# Mutating an antibody Fv against a bacterial CSD domain-containing protein

Target, a bacterial CSD domain-containing protein: MKGKVKWFDSKKGYGFITGEDGNDVFVHFSAIQMDGYKKLEEDQDVEFEVVKGDKGPQASKVRPL

Starting Fv, numbered sequentially along each chain: VH: QVQLVQSGAEVKKPGASVKVSCKASGYTLTNYAIHWVRQAPGQGLEWMGYIFILYDATSYHQNFKDRVTMTRDTSISTAYMELSRLRSDDTAVYYCARTYIQGSSSFRMDIWGQGTTVTVSS VL: DIVMSQSPSSLSASVGDRVTITCKSSQSLYLKVANKNFLAWYQQKPGKSPKLLIYWADKLESGVPDRFSGSGSGTDFTLTISSLQPEDFATYYCQQSYKEPTFGQGTKLEIK

Folding the sequences together gives this model.
């Protein structure tokens, strides 16, 4: 699905993405598909998947658009 | 019945710290966020930050980032907000508020605690 | 921060009146990917905590009477009470949920 980064703390390595359904989804830096230092910018457009982890729903395969 | 019950009123001197508790009652949710919002006497609402309980993930408003710590103890369904280096303009009612979610948050605060009055005076 | 401006600051009305309160944001609250406006309305009575009325600009929260409605898009939003009841005298706040939450300064609704 498509979404927009609501916030991301590059020091802590996590944040939230608002998806097409209007809901926010937790994102950990390890889910980001990019070269180099993995981070996201506030308001960045992304494509991602929602997966069910041990702790609950989170973003996966996050790609900057 | 779902409720957030906060700790009692506090009187503090400038320079001290305060820690307010917020206990969830009537449910146990694995995936929700707790916001902290304050209201100075006769003033509006000011968002301080939130904690996403499941991941212990925090985001603080820039005005509080260096003085606030938000924590939780999932074993007793309780969230905490600690504000340090108190000043007289920190006198306010402090609310905790929940986002009812199933793995998402829209910053809509559907359940609020009763509020905790913190008075900072010399 | 996104600045939220409410109008009027206070309002006197009678039971049975139709009341409107407006809220203006310093930037658009419309998120195209979700096709939603990230704006909520709260009611606060003296000595009480706020109560959520409306989210996504026009979605009524469960358990809230249908005399409350929300409308608007982008930067301009309206809360409407179609027939004012005695229990509706309170202060009303808009809140943007697009980014880190910010609230309007409030609109105090008083009995005439």
């Amino acid at each position: 699905m498509k979404g927009k980064v609501k916030w991301f703390d590059s020091k802590k390595g996590y944040g939230f993405i608002t998806g097409e359904d209007g809901n926010d989804v937790f994102v950990h830096f390890s889910a980001i598909q990019m070269d180099g230092y993995k981070k996201l910018e506030e308001d960045q457009d992304v494509e991602f998947e929602v997966v069910k982890g041990d702790k609950g729903p989170q973003a996966s395969k996050v790609r900057p658009l | 019945q779902v409720q957030l019950v906060q700790s009692g009123a506090e009187v503090k001197k400038p320079g001290a710290s305060v820690k307010v508790s917020c206990k969830a009652s009537g449910y146990t949710l694995t995936n929700y966020a707790i916001h902290w919002v304050r209201q100075a006497p006769g003033q509006g609402l000011e968002w301080m930050g939130y904690i996403f309980i499941l991941y212990d993930a925090t985001s603080y408003h820039q005005n509080f980032k260096d003085r606030v710590t938000m924590t939780r103890d999932t074993s007793i369904s309780t969230a905490y907000m600690e504000l340090s280096r108190l000043r007289s303009d920190d006198t306010a009612v402090y609310y905790c508020a929940r986002t009812y979610i199933q793995g998402s948050s829209s910053f809509r605060m559907d359940i609020w605690g009763q509020g905790t009055t913190v008075t900072v005076s010399s | 921060d996104i600045v939220m401006s409410q109008s009027p600051s206070s309002l006197s009305a009678s039971v049975g009146d139709r009341v409107t309160i407006t809220c203006k944001s310093s930037q658009s609250l419309y998120l195209k990917v979700a096709n939603k406006n990230f704006l909520a309305w709260y009611q606060q009575k003296p000595g009480k905590s706020p109560k959520l009325l409306i989210y996504w600009a026009d979605k009524l929260e469960s358990g809230v009477p249908d005399r409350f409605s929300g409308s608007g898009s982008g930067t301009d939003f309206t809360l409407t009470i179609s027939s004012l009841q005695p229990e509706d005298f309170a202060t009303y706040y808009c809140q943007q949920s697009y980014k880190e939450p910010t609230f309007g300064q409030g609109t105090k609704l008083e009995i005439k």

Every structure, and every gain, loss or tie in binding, is computed rather than measured.

## Step 1: heavy N31F / light V33T

Problem: What happens to affinity when heavy N31F / light V33T is introduced?

Solution: Predicted affinity falls sharply. Light V33 rests against target K2, G3 and E20, while heavy N31 has no lasting contact. The variant cannot be placed reliably on the target, and either mutation could be responsible.

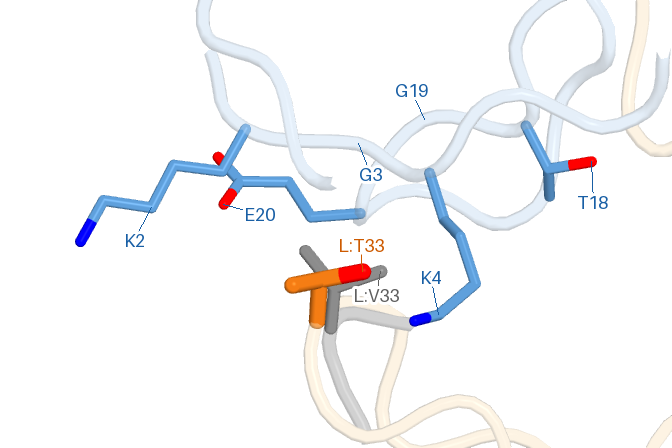
Light V33T near target K2, G3 and E20, with the old side chain gray, the new one orange and target residues blue. These views use one predicted model apiece and draw its polar contacts as dashes; the description keeps to bonds found in a majority of the models.

## Step 2: heavy F52K/S105N

Problem: Does heavy F52K/S105N damage binding?

Solution: It does; modelled binding suffers badly. Heavy F52 lies against target F16 and F26, whereas heavy S105 only grazes the target. Placing a charge against those rings is a plausible cost, but no dependable structure emerges to confirm it.

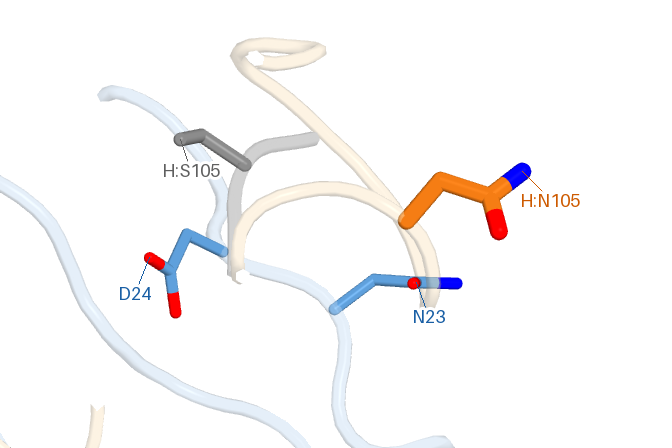
Heavy S105N, overlaid on the earlier pose, near target N23 and D24.

## Step 3: heavy F52V / light S97V

Problem: Is heavy F52V / light S97V worse at binding than the best design so far?

Solution: No, they are predicted to be comparable. Heavy V52 loses target F26 but keeps F16, suggesting that a smaller hydrophobe can serve. Light V97 retains the hydrogen bond to target K6, which comes from the binder's backbone.

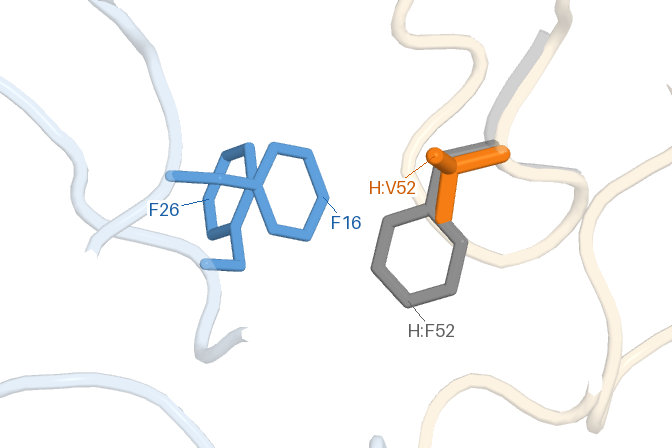
Heavy F52V beside target F16 and F26.

## Step 4: heavy Y55L / light L31W

Problem: Does heavy Y55L / light L31W make a weaker binder?

Solution: Yes, much weaker in prediction, with no clear binding mode. Heavy Y55 contacts target F26 and K55 and hydrogen-bonds to the target G56 backbone, a bond leucine's side chain cannot make. Tryptophan may also crowd target K4 and T18, where light L31 sits.

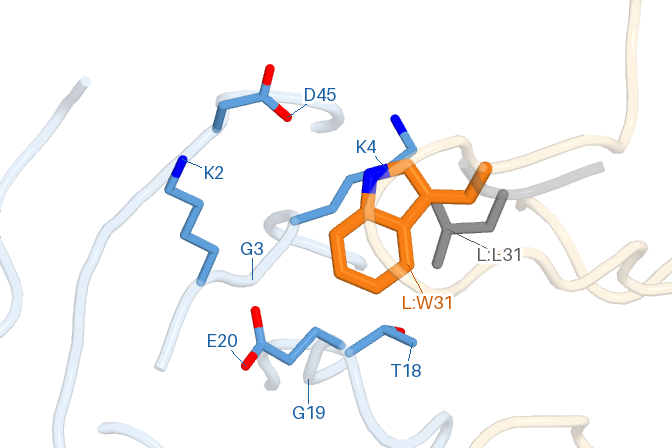
Light L31W near target K4 and T18.

## Step 5: heavy Y55W / light L31G

Problem: How does affinity respond to heavy Y55W / light L31G?

Solution: Computed affinity drops steeply, and the binder's placement is uncertain. Heavy W55 stays aromatic but lacks the hydroxyl, while light G31 has no side chain to cover target K4 and T18. Both positions again change together, so their effects cannot be separated.

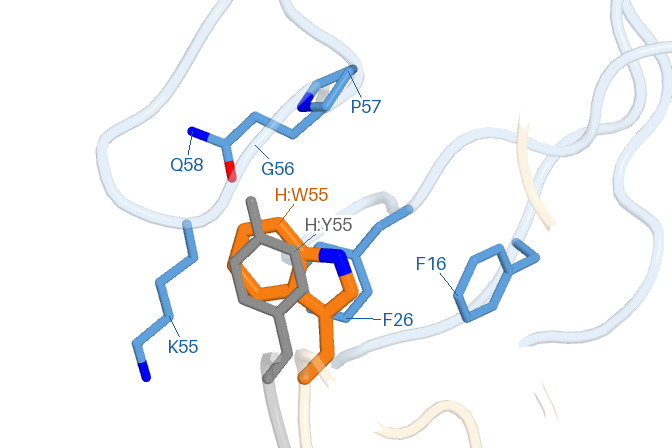
Heavy Y55W near target F26, K55 and G56.

## Step 6: light V33D

Problem: Does light V33D harm binding?

Solution: It does; predicted binding suffers. Aspartate keeps contact with target E20, loses target K2 and G3, and sits close to target D45. Lost packing and repulsion between like charges probably both contribute.

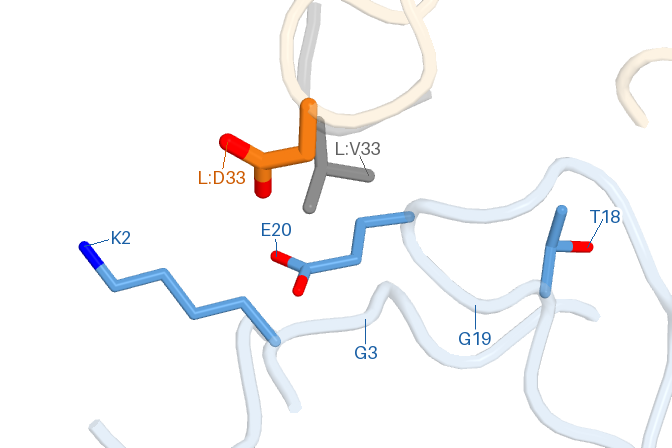
Light V33D beside target K2, G3 and E20.

## Step 7: heavy G103D/S106R

Problem: Does heavy G103D/S106R bind worse than the best design so far?

Solution: Yes, it is expected to be far worse. Heavy G103 has no persistent contact and heavy S106 only brushes target K6 and D24, so lost contacts explain little. Larger, charged residues might disrupt CDR-H3, but the variant yields no reliable complex.

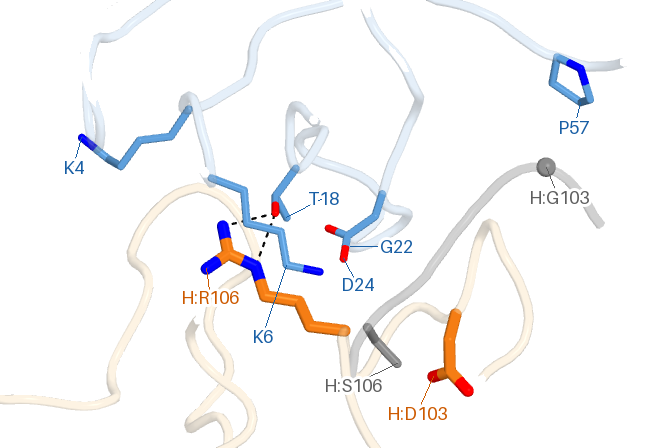
Heavy G103D/S106R with target K6, D24 and P57.

## Step 8: heavy F107Q

Problem: Does heavy F107Q make a weaker binder?

Solution: No, a stronger one by prediction, and the mutation is carried forward. Phenylalanine simply leans on target K6; glutamine hydrogen-bonds to target K6, D24 and the G22 backbone. Heavy G103 and S106 also gain bonds to target N23. An amide, both donor and acceptor, appears to suit this polar patch better than a ring.

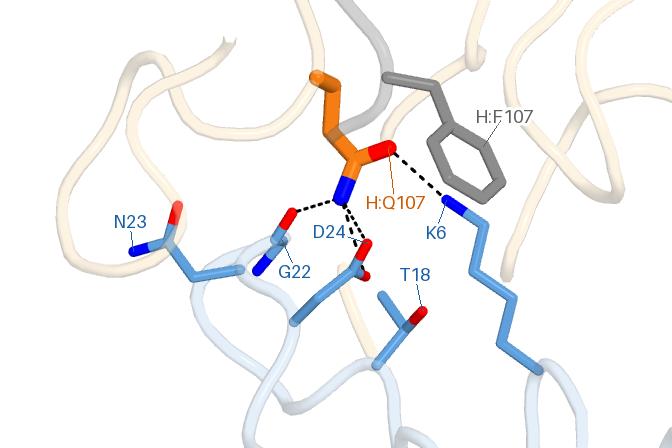
Heavy F107Q near target K6, G22 and D24, with the old binder overlaid on the new pose.

## Step 9: heavy I101N/G103Q

Problem: What does heavy I101N/G103Q do to affinity?

Solution: Predicted affinity holds steady, and the pair is not kept. Heavy N101 bonds to target N23, which isoleucine only skims, but heavy residues 103 and 106 lose hydrogen bonds to that same residue. The gain and losses may cancel.

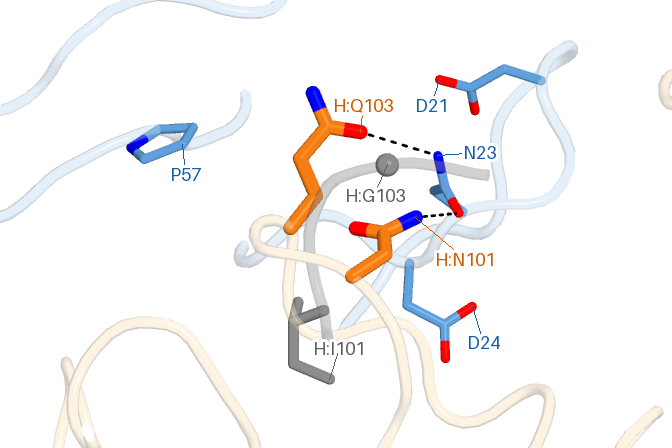
Heavy I101N/G103Q near target N23, D24 and P57, with the old binder overlaid on the new pose.

## Step 10: heavy Y50L

Problem: Is binding damaged by heavy Y50L?

Solution: It is; modelled binding weakens. Tyrosine both packs against target W7 and hydrogen-bonds to it, whereas the shorter leucine makes no stable contact. Heavy F52 picks up target W7, but it and heavy A57 lose target F26, so the cost seems to spread.

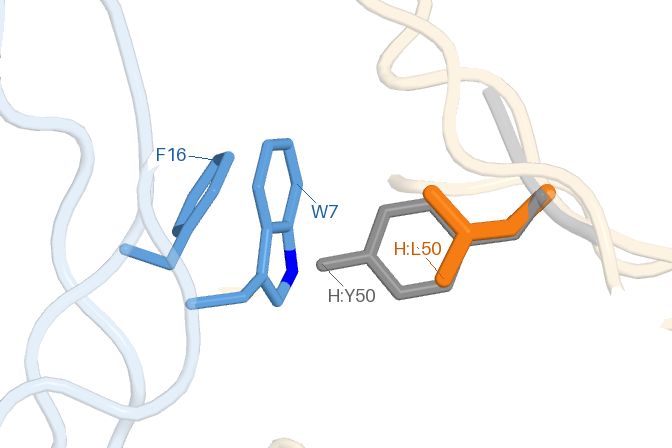
Heavy Y50L beside target W7 and F16.

## Step 11: heavy T58W / light Y98L

Problem: Is heavy T58W / light Y98L worse than the best design so far?

Solution: No, it is predicted to bind better, and both mutations are kept. Heavy W58 replaces threonine's side-chain hydrogen bond to target K12 with a backbone bond and packing, retaining the backbone bond to target Y14. A broad ring may suit lysine's long hydrocarbon stem. Light residue 98 is marginal to the interface before and after, but could share the credit.

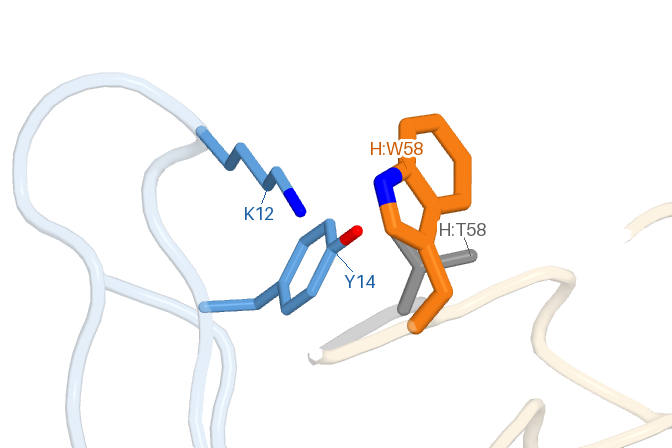
Heavy T58W beside target K12 and Y14.

## Step 12: heavy F52I/S106I

Problem: Does heavy F52I/S106I weaken the binder?

Solution: Yes, computed binding is weaker. Heavy I52 still meets target F16. Heavy I106 gives up target N23 to lie against K6, F16 and D24, and heavy Q107 loses its bonds to target G22 and D24. Disturbing that polar network may outweigh the contacts gained.

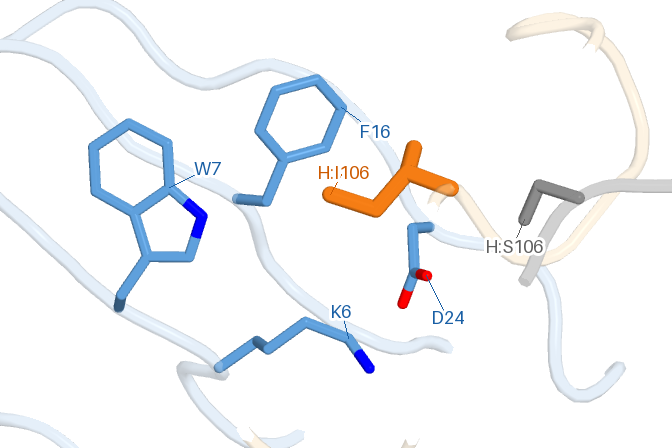
Heavy S106I near target K6, F16 and D24, with the old binder overlaid on the new pose.

## Step 13: heavy W58E/Q107S

Problem: What happens to affinity with heavy W58E/Q107S?

Solution: Predicted affinity falls. Heavy E58 trades packing against target K12 for a salt bridge, while heavy S107, probably too short, loses the bonds to target K6, G22 and D24. The new charge pair apparently cannot repay these losses.

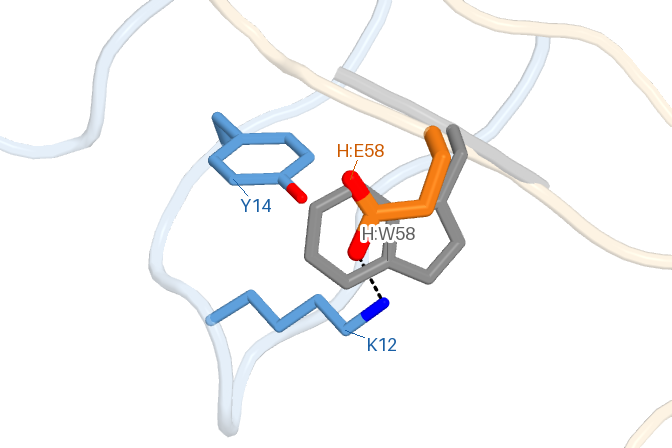
Heavy W58E beside target K12 and Y14.

## Step 14: heavy G103K

Problem: Does heavy G103K impair binding?

Solution: It doesn't; modelled binding is about the same, and glycine stays. Heavy G103 now only grazes target N23, while in the variant heavy K103 and S105 hydrogen-bond to it through their backbones. These added bonds bring no evident benefit.

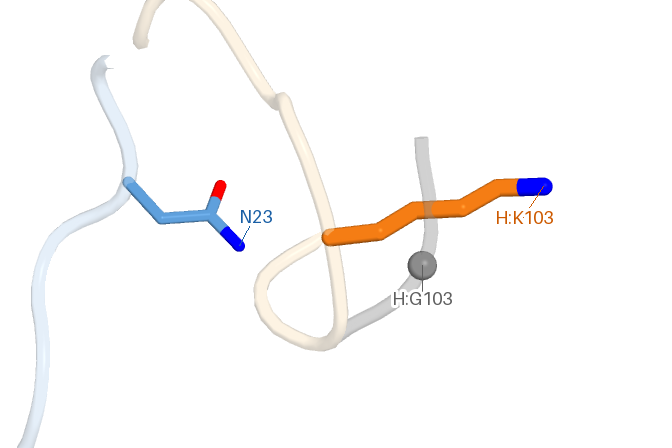
Heavy G103K beside target N23.

## Step 15: heavy L54I / light W56Y

Problem: Is heavy L54I / light W56Y a poorer binder than the best design so far?

Solution: No, it is predicted to be better, and both mutations are kept. Heavy I54 settles against target K55, which leucine scarcely reaches by this stage. Light Y56 replaces tryptophan's packing at target G22 with a hydrogen bond to its backbone. Heavy Y55 and I101 also gain contact with target F16 and P57, respectively. Either mutation, or both, may explain the improvement.

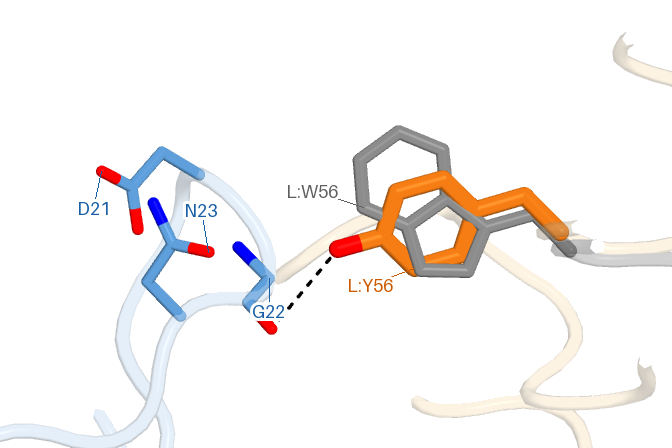
Light W56Y near target D21, G22 and N23.

## What does this target want from a binder?

The overall best design carries heavy L54I/T58W/F107Q and light W56Y/Y98L, and is predicted to bind far better than the start.

Final sequence: VH: QVQLVQSGAEVKKPGASVKVSCKASGYTLTNYAIHWVRQAPGQGLEWMGYIFIIYDAWSYHQNFKDRVTMTRDTSISTAYMELSRLRSDDTAVYYCARTYIQGSSSQRMDIWGQGTTVTVSS VL: DIVMSQSPSSLSASVGDRVTITCKSSQSLYLKVANKNFLAWYQQKPGKSPKLLIYYADKLESGVPDRFSGSGSGTDFTLTISSLQPEDFATYYCQQSLKEPTFGQGTKLEIK

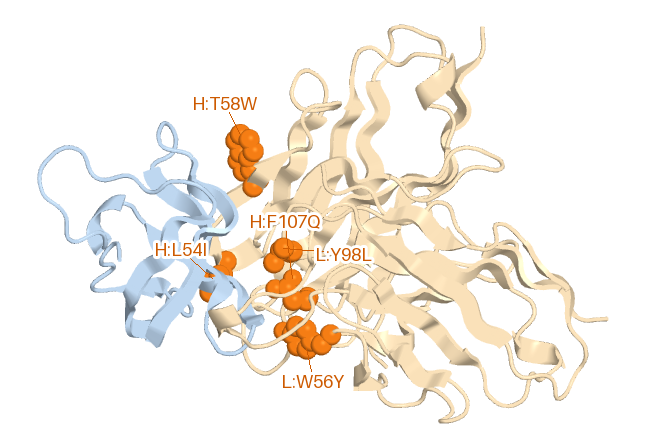
The final complex, with the target pale blue, the binder pale orange and side chains changed from the start as orange spheres.

The predictions favor aromatic and hydrophobic CDR-H2 side chains over target W7, F16 and F26: tyrosine at heavy 50, a hydrophobe at heavy 52 and probably tyrosine at heavy 55. At target K6 and G22 to D24, they favor neutral hydrogen-bonding groups, most clearly heavy Q107, with heavy S106 alongside. Heavy I54 and W58 and light Y56 and L98 are favored too, though only as members of pairs.

Light L31 and V33 provide nonpolar cover for target K2 to K4 and T18. Light K99 forms salt bridges with target E42 and D43, though no step tests it.

The predictions disfavor aspartate at light 33, near target acids, and leucine at heavy 50. Paired mutations also suggest avoiding lysine at heavy 52, bulk at heavy 106 and a short side chain at heavy 107.